# Designing a minibinder for a PadR domain

The target is a transcription regulator PadR N-terminal domain-containing protein from Pseudonocardia.

Target sequence: MSGGDSSLTLTEGAVLGLLVRRPRHGFALAREFDPGQRIGRVLTVRRPLVYRALNNLEARGLVVSGEPESTPLGPSRSPKQVTVAGRVALDDWLATPVRHVRHVRLELLLKLALLDDLGRSVRPLLEAQRDALAPVHRALTEPRPPESGFDALLGIWRTETTSAVMRFLDEAVRLYCDRPSELR

Starting binder: DDLERFIERFARDIFGNDPNLQRAFLEFARRVIASGAFRLLRLDGNFRDDDSFEDRFEDKLMREFENFMERN

Here is the predicted structure of the unmutated complex.
Amino acid sequence: MSGGDSSLTLTEGAVLGLLVRRPRHGFALAREFDPGQRIGRVLTVRRPLVYRALNNLEARGLVVSGEPESTPLGPSRSPKQVTVAGRVALDDWLATPVRHVRHVRLELLLKLALLDDLGRSVRPLLEAQRDALAPVHRALTEPRPPESGFDALLGIWRTETTSAVMRFLDEAVRLYCDRPSELR
Amino acid sequence: DDLERFIERFARDIFGNDPNLQRAFLEFARRVIASGAFRLLRLDGNFRDDDSFEDRFEDKLMREFENFMERN
Repeated sequence: MSGGDSSLTLTEGAVLGLLVRRPRHGFALAREFDPGQRIGRVLTVRRPLVYRALNNLEARGLVVSGEPESTPLGPSRSPKQVTVAGRVALDDWLATPVRHVRHVRLELLLKLALLDDLGRSVRPLLEAQRDALAPVHRALTEPRPPESGFDALLGIWRTETTSAVMRFLDEAVRLYCDRPSELR
Repeated sequence: DDLERFIERFARDIFGNDPNLQRAFLEFARRVIASGAFRLLRLDGNFRDDDSFEDRFEDKLMREFENFMERN
């Protein structure tokens, strides 16, 4: 019986995904967040926060340290590995669409980047995301009484940003999933 | 001093589960402080405008320690 919230932060999800790809020491893991790397292009994280995420995942039993490995000149270091529980948590998190439009840019793109890195299909997540946002989009495009002042601006903002996300999702499914762009 | 205590707390927070790395980090950080080299640490990179000096210092120190560990 598991009580309490077992959700992953963005940094924790990224760390798990990178470690499922291959086990590695914390130093090598942290470099994946450099701006030139795939994850770093989507998510900006200060270095200490990467290590804190790793520590939290270990404390939760989602990551474990392997056997220490010595270097010729430095202290030993342990590669980190994802546990079975960590793999389940990652899989559930990657399959879950983002609930709020304002969080889609970082969280959805991060999940897509991780799925791509792991060689897994993005189609189920894209379709789930589209389905999750369709009612919100429909409600925003229905005729409504005129609004004034800031409320009118906020309405425009919500409508335009949600519509843009919906267009992205439609194009991503069409171009990525319906197009033979990958080498057989 | 205050900087020394700060670094000890930070090392415990980040590497407390690995005493050998904690010790190695403290030795590294103390050498940086003693030499005055912390003034040569460039605070470049993708820092947010609202990052404190402590946040930027921690980030840069961690990156330099990583570089040191990779070379050794």

All structures and binding effects here are model predictions, and experiments might show something different.

## The binder's first two helices and tail

Q: Binder Ala24, in helix 2, grazes target Pro75. What does serine do in its place?

A: Computed binding is about level with the parent, the best design so far, which is kept. Ser24 also just brushes Pro75, so another small side chain seems to fit.

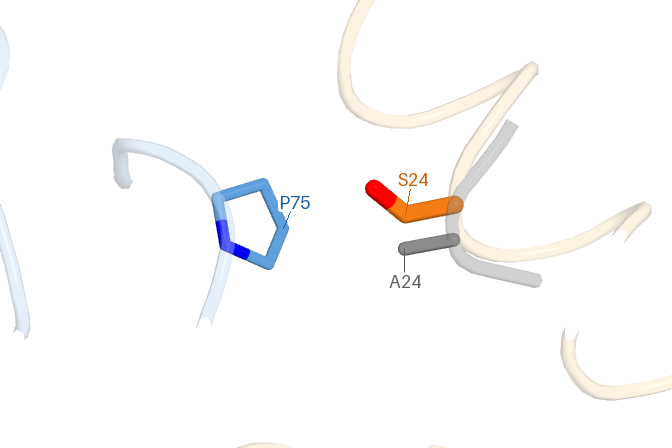
Serine in place of Ala24 near target Pro75, with the old side chain gray, the new one orange and target residues blue. In every panel, a dashed line is a polar contact in that particular model; the text goes by what most predictions agree on, which may be fewer bonds.

Q: Binder Ile14 packs against target Pro48, Tyr51 and Arg52, and Met69 against target Phe27, Pro75 and Arg77. What if they become aspartate and glutamate, respectively?

A: The mutant falls far behind in the prediction, with no reliable docked structure. Charges are probably costly in these largely nonpolar patches, though either mutation could be responsible.

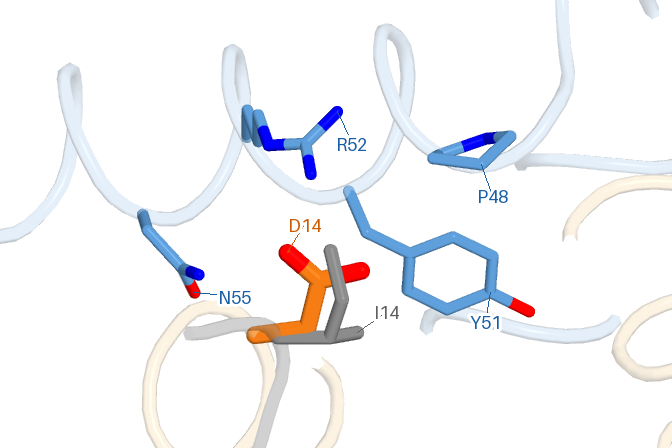
Aspartate in place of Ile14, overlaid on the parent's pose, with target Pro48, Tyr51, Arg52 and Asn55.

Q: Binder Phe10 rests on target Pro48 and Phe15 on target Tyr51, while Leu21 and Glu70 only skim the target near Phe27. How do methionine at 10, asparagine at 15, tyrosine at 21 and aspartate at 70 fare together?

A: Computed binding drops sharply, and the binder's placement becomes uncertain. Losing two aromatic rings from helix 1 is a plausible cause.

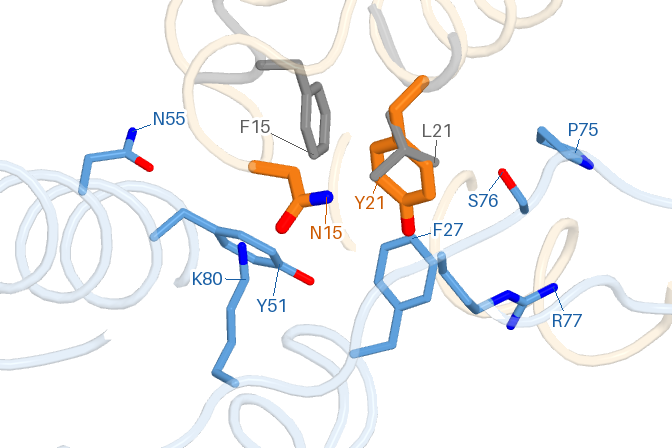
Asparagine in place of Phe15 and tyrosine in place of Leu21, overlaid on the parent's pose, near target Phe27, Tyr51 and Pro75.

Q: Binder Asn20 lies lightly against target Pro75 and Ser76, and Asn72 makes backbone hydrogen bonds with target Leu73 and Gly74. What about aspartate at 20 and glutamine at 72?

A: This pair comes out ahead in the prediction and becomes the parent. Asp20 packs against Pro75, while Gln72 only grazes target Arg77. An acid may suit this arginine-rich target, but the contacts do not clearly explain the gain.

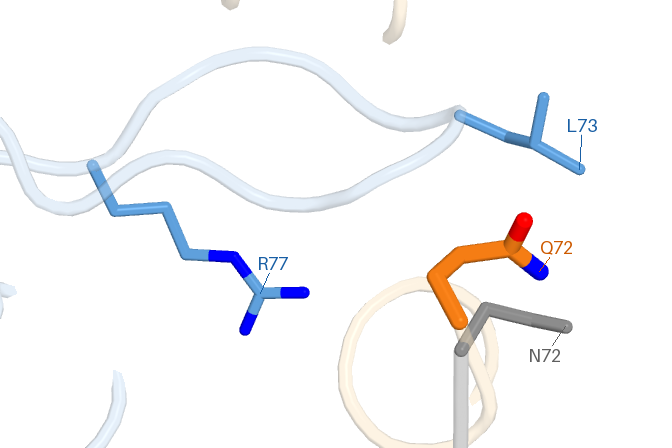
Glutamine in place of Asn72, with target Leu73 and Arg77.

## Around target Arg46, Pro48 and Arg52

Q: Binder Phe10 sits against target Pro48. What happens with tyrosine there?

A: The mutation is computed to be strongly unfavorable. Tyr10 still packs against Pro48, so the contacts offer no explanation. The added hydroxyl may lack room or a hydrogen-bond partner.

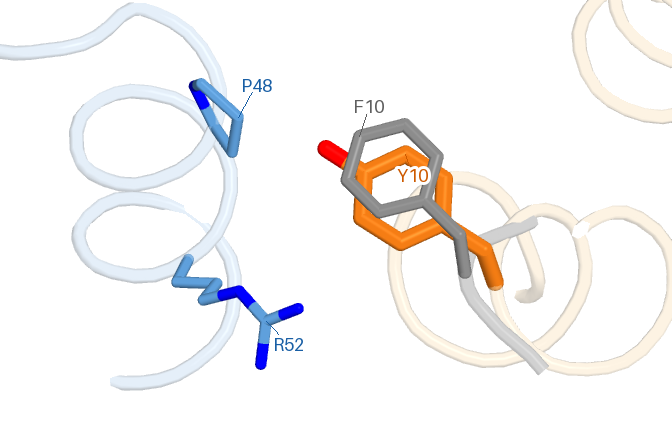
Tyrosine in place of Phe10, with target Pro48 and Arg52.

Q: Binder Asp13 forms a salt bridge with target Arg52, and Asp59 hydrogen-bonds to the backbone of target Arg47. What follows from leucine at 13 and alanine at 59?

A: Computed binding goes down steeply, and no dependable pose emerges. Neither new side chain can make those polar bonds, which likely matters at one or both sites.

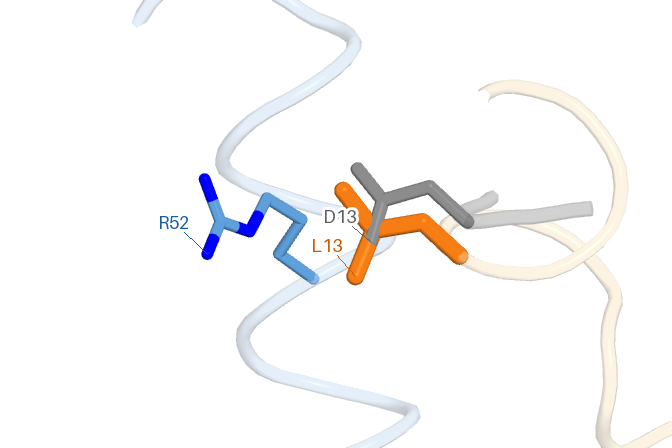
Leucine in place of Asp13, with target Arg52.

Q: Binder Asp55 has a salt bridge with target Arg46. What about serine in its place?

A: The prediction hardly moves, and the parent stays. Ser55 makes only faint contact, while binder Asp59 now packs against Arg46. This salt bridge appears dispensable.

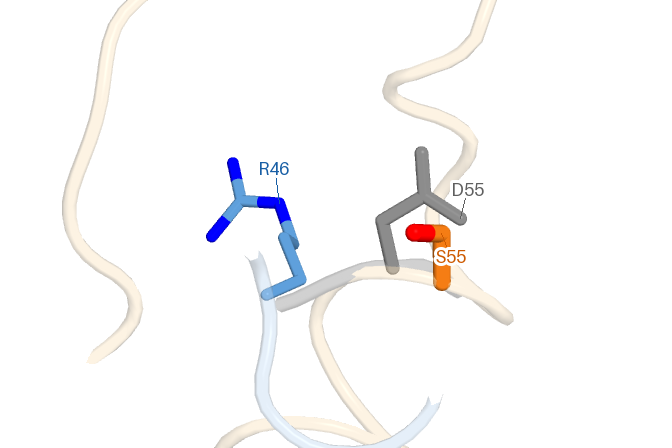
Serine in place of Asp55, with target Arg46.

## Around target Phe27 and Pro75

Q: Binder Leu21 leans on target Phe27. How does methionine compare?

A: Computed binding goes up, and Met21 is carried forward. It packs against both Phe27 and target Pro75, probably because its longer, flexible chain can span the two rings.

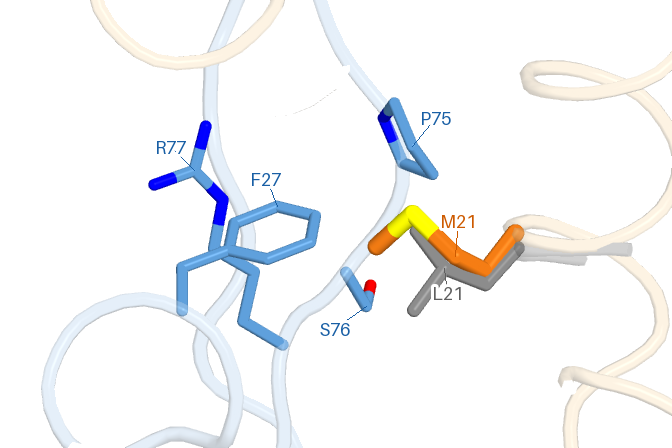
Methionine in place of Leu21, with target Phe27, Pro75, Ser76 and Arg77.

Q: Binder Ala24 now packs against target Pro75, and Met62 against target Arg47, Pro48 and Tyr51. Glu66 bonds with Arg47 and Tyr51, and Asn67 with target Arg31. What comes of glycine at 24, leucine at 62 and aspartate at both 66 and 67?

A: The set is computed to be favorable, and all four enter the parent. Leu62 keeps the packing and Asp66 keeps its salt bridge and hydrogen bond. Gly24 only brushes Pro75, and Asp67 has no stable partner. Binder Phe65 shifts from target Phe27 to Pro75, Met21 trades Phe27 for target Arg77, and Phe68 reaches target Leu73. Smaller side chains may let that target loop settle closer, though no single mutation can be credited.

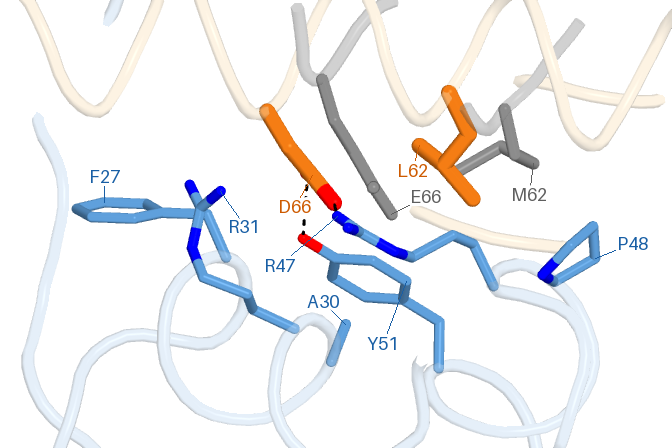
Aspartate in place of Glu66 and leucine in place of Met62, near target Phe27, Arg47, Pro48 and Tyr51.

Q: Binder Gly24 makes only light contact with target Pro75. What does methionine do there?

A: It comes out far behind in the prediction. Met24 packs against Pro75, but binder Met21 and Phe65 both lose that ring. Since glycine, alanine and serine all fit, bulk here probably crowds out better contacts.

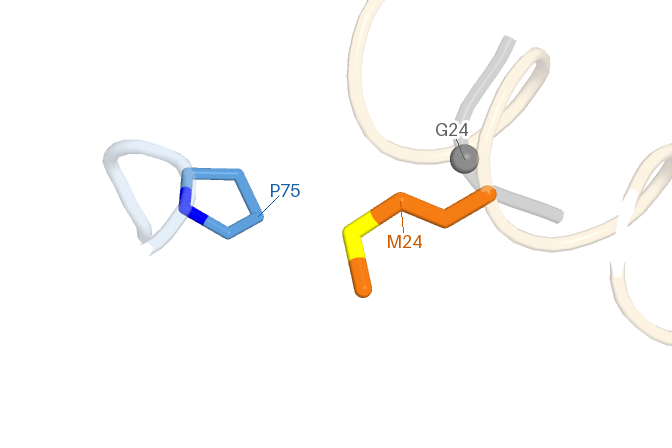
Methionine in place of Gly24, with target Pro75.

## Along binder helix 4 and its neighbors

Q: Binder Asp55, Arg63 and Glu70 form salt bridges with target Arg46, Asp34 and Arg31, respectively, and Leu62 packs around target Pro48. What about asparagine at 55, valine at 62, lysine at 63 and alanine at 70?

A: Computed binding is essentially unchanged, so the parent is retained. All three bridges go, but Asn55 hydrogen-bonds to Arg46 and Val62 preserves the packing. Binder Glu58 and Asp59 form new bridges to Arg46, perhaps compensating.

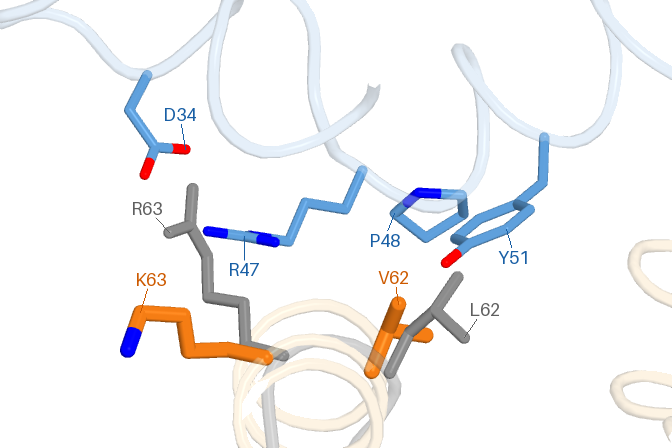
Valine in place of Leu62 and lysine in place of Arg63, with target Asp34, Arg47, Pro48 and Tyr51.

Q: Binder Met69 lies among target Phe27, Pro75 and Arg77, and Gln72 now lines target Thr71 to Leu73, hydrogen-bonding to the Leu73 backbone. How do tryptophan at 69 and isoleucine at 72 fare?

A: The pair is computed to be very unfavorable. Trp69 leaves Phe27 and Arg77 to lie along Leu73 to Pro75, and Ile72 loses the hydrogen bond. The indole may be too large for methionine's niche.

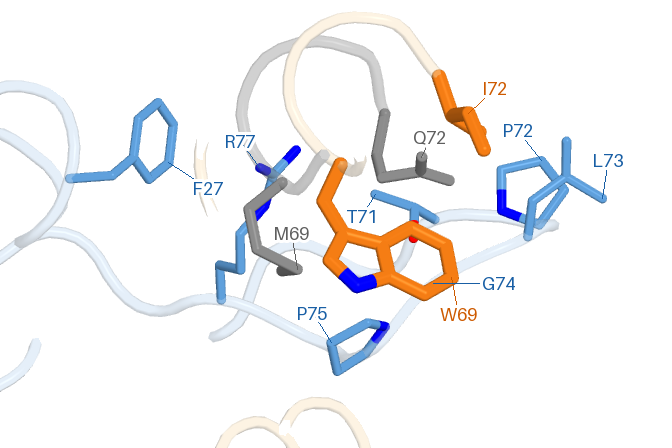
Tryptophan in place of Met69 and isoleucine in place of Gln72, with target Phe27, Leu73, Pro75 and Arg77.

Q: Binder Ile14, Leu62 and Asp66 all contact target Tyr51, and Gln72 holds target Leu73. What if alanine replaces Ile14 while methionine, glutamate and asparagine return at 62, 66 and 72?

A: Computed binding goes down. Ala14 scarcely reaches Tyr51 and Met62 loses target Arg47, while Glu66 and Asn72 retain the polar bonds. Reduced packing at 14 is a likely contributor, but the reversions may also count.

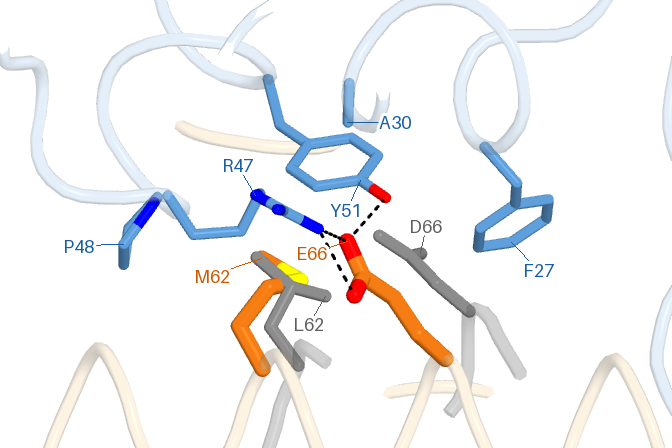
Glutamate in place of Asp66 and methionine in place of Leu62, near target Phe27, Arg47, Pro48 and Tyr51.

Q: Binder Phe10 touches target Pro48, and Met21 touches target Pro75 and Arg77. Arg63 pairs with target Asp34, and Asp66 with target Arg47 and Tyr51. What about tyrosine at 10, glutamine at 21, isoleucine at 63 and leucine at 66?

A: The prediction puts this mutant far behind, without a trustworthy pose. Tyr10 was costly alone and may suffice to explain it, although Leu66 also cannot make aspartate's polar bonds.

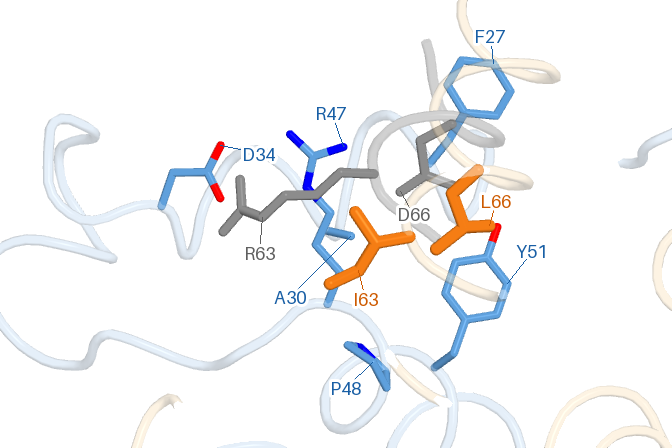
Leucine in place of Asp66 and isoleucine in place of Arg63, near target Phe27, Asp34, Arg47 and Tyr51.

Q: Binder Asn17 skims target Asn55 and Glu58, and the binder's own Glu58 pairs with target Arg52. Leu62 packs around target Pro48, and Met69 against target Phe27, Pro75 and Arg77. What happens with aspartate at 17 and 58, valine at 62 and leucine at 69?

A: There is a large fall in computed binding. Asp17 has no lasting contact, Asp58 loses the salt bridge, Val62 loses Pro48 and Leu69 no longer packs against Arg77. Shorter reach may be the shared problem, though Val62 was tolerated earlier.

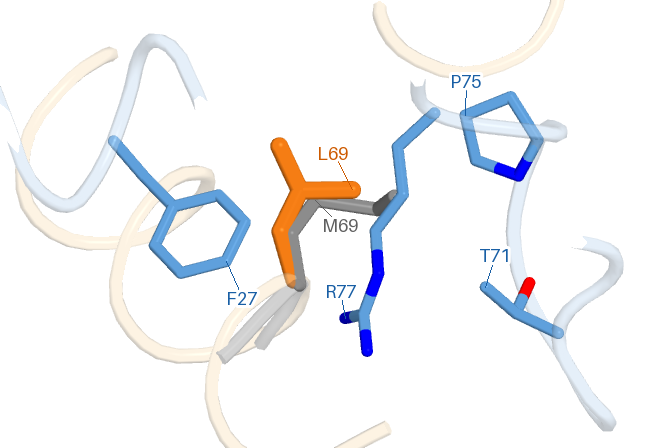
Leucine in place of Met69, with target Phe27, Thr71, Pro75 and Arg77.

## What this target wants

The best design carries Asp20, Met21, Gly24, Leu62, Asp66, Asp67 and Gln72. It comes out far ahead of the start in the prediction, with a confidently modelled interface.

Final binder: DDLERFIERFARDIFGNDPDMQRGFLEFARRVIASGAFRLLRLDGNFRDDDSFEDRFEDKLLREFDDFMERQ

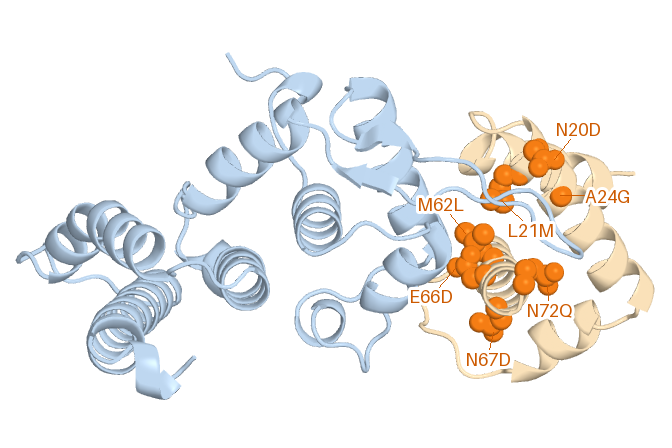
The final complex, with the target pale blue, the binder pale orange and side chains that differ from the start as orange spheres.

The predictions favor nonpolar packing in two places. Binder Phe10, Ile14, Phe15 and Leu62 cover target Pro48 and Tyr51. Flexible Met21 and Met69, with Phe65 and Phe68, meet the target's Leu73 to Arg77 loop, where position 24 should stay small.

They also favor acids around this packing: binder Asp13 and Glu58 for target Arg52, Asp59 for the backbone of target Arg47, and Asp66 for Arg47 and Tyr51. Binder Asp20 and Gln72 supply hydrogen bonds to the target loop. Much of this evidence comes from grouped mutations, so individual contributions remain uncertain. The salt bridges at binder 55, 63 and 70 appear replaceable.

The clearest things to avoid are tyrosine at binder position 10 and bulk at 24. Less certainly, the predictions disfavor charging or shrinking Ile14, replacing Met69, and removing the acids that face target Arg47 and Arg52.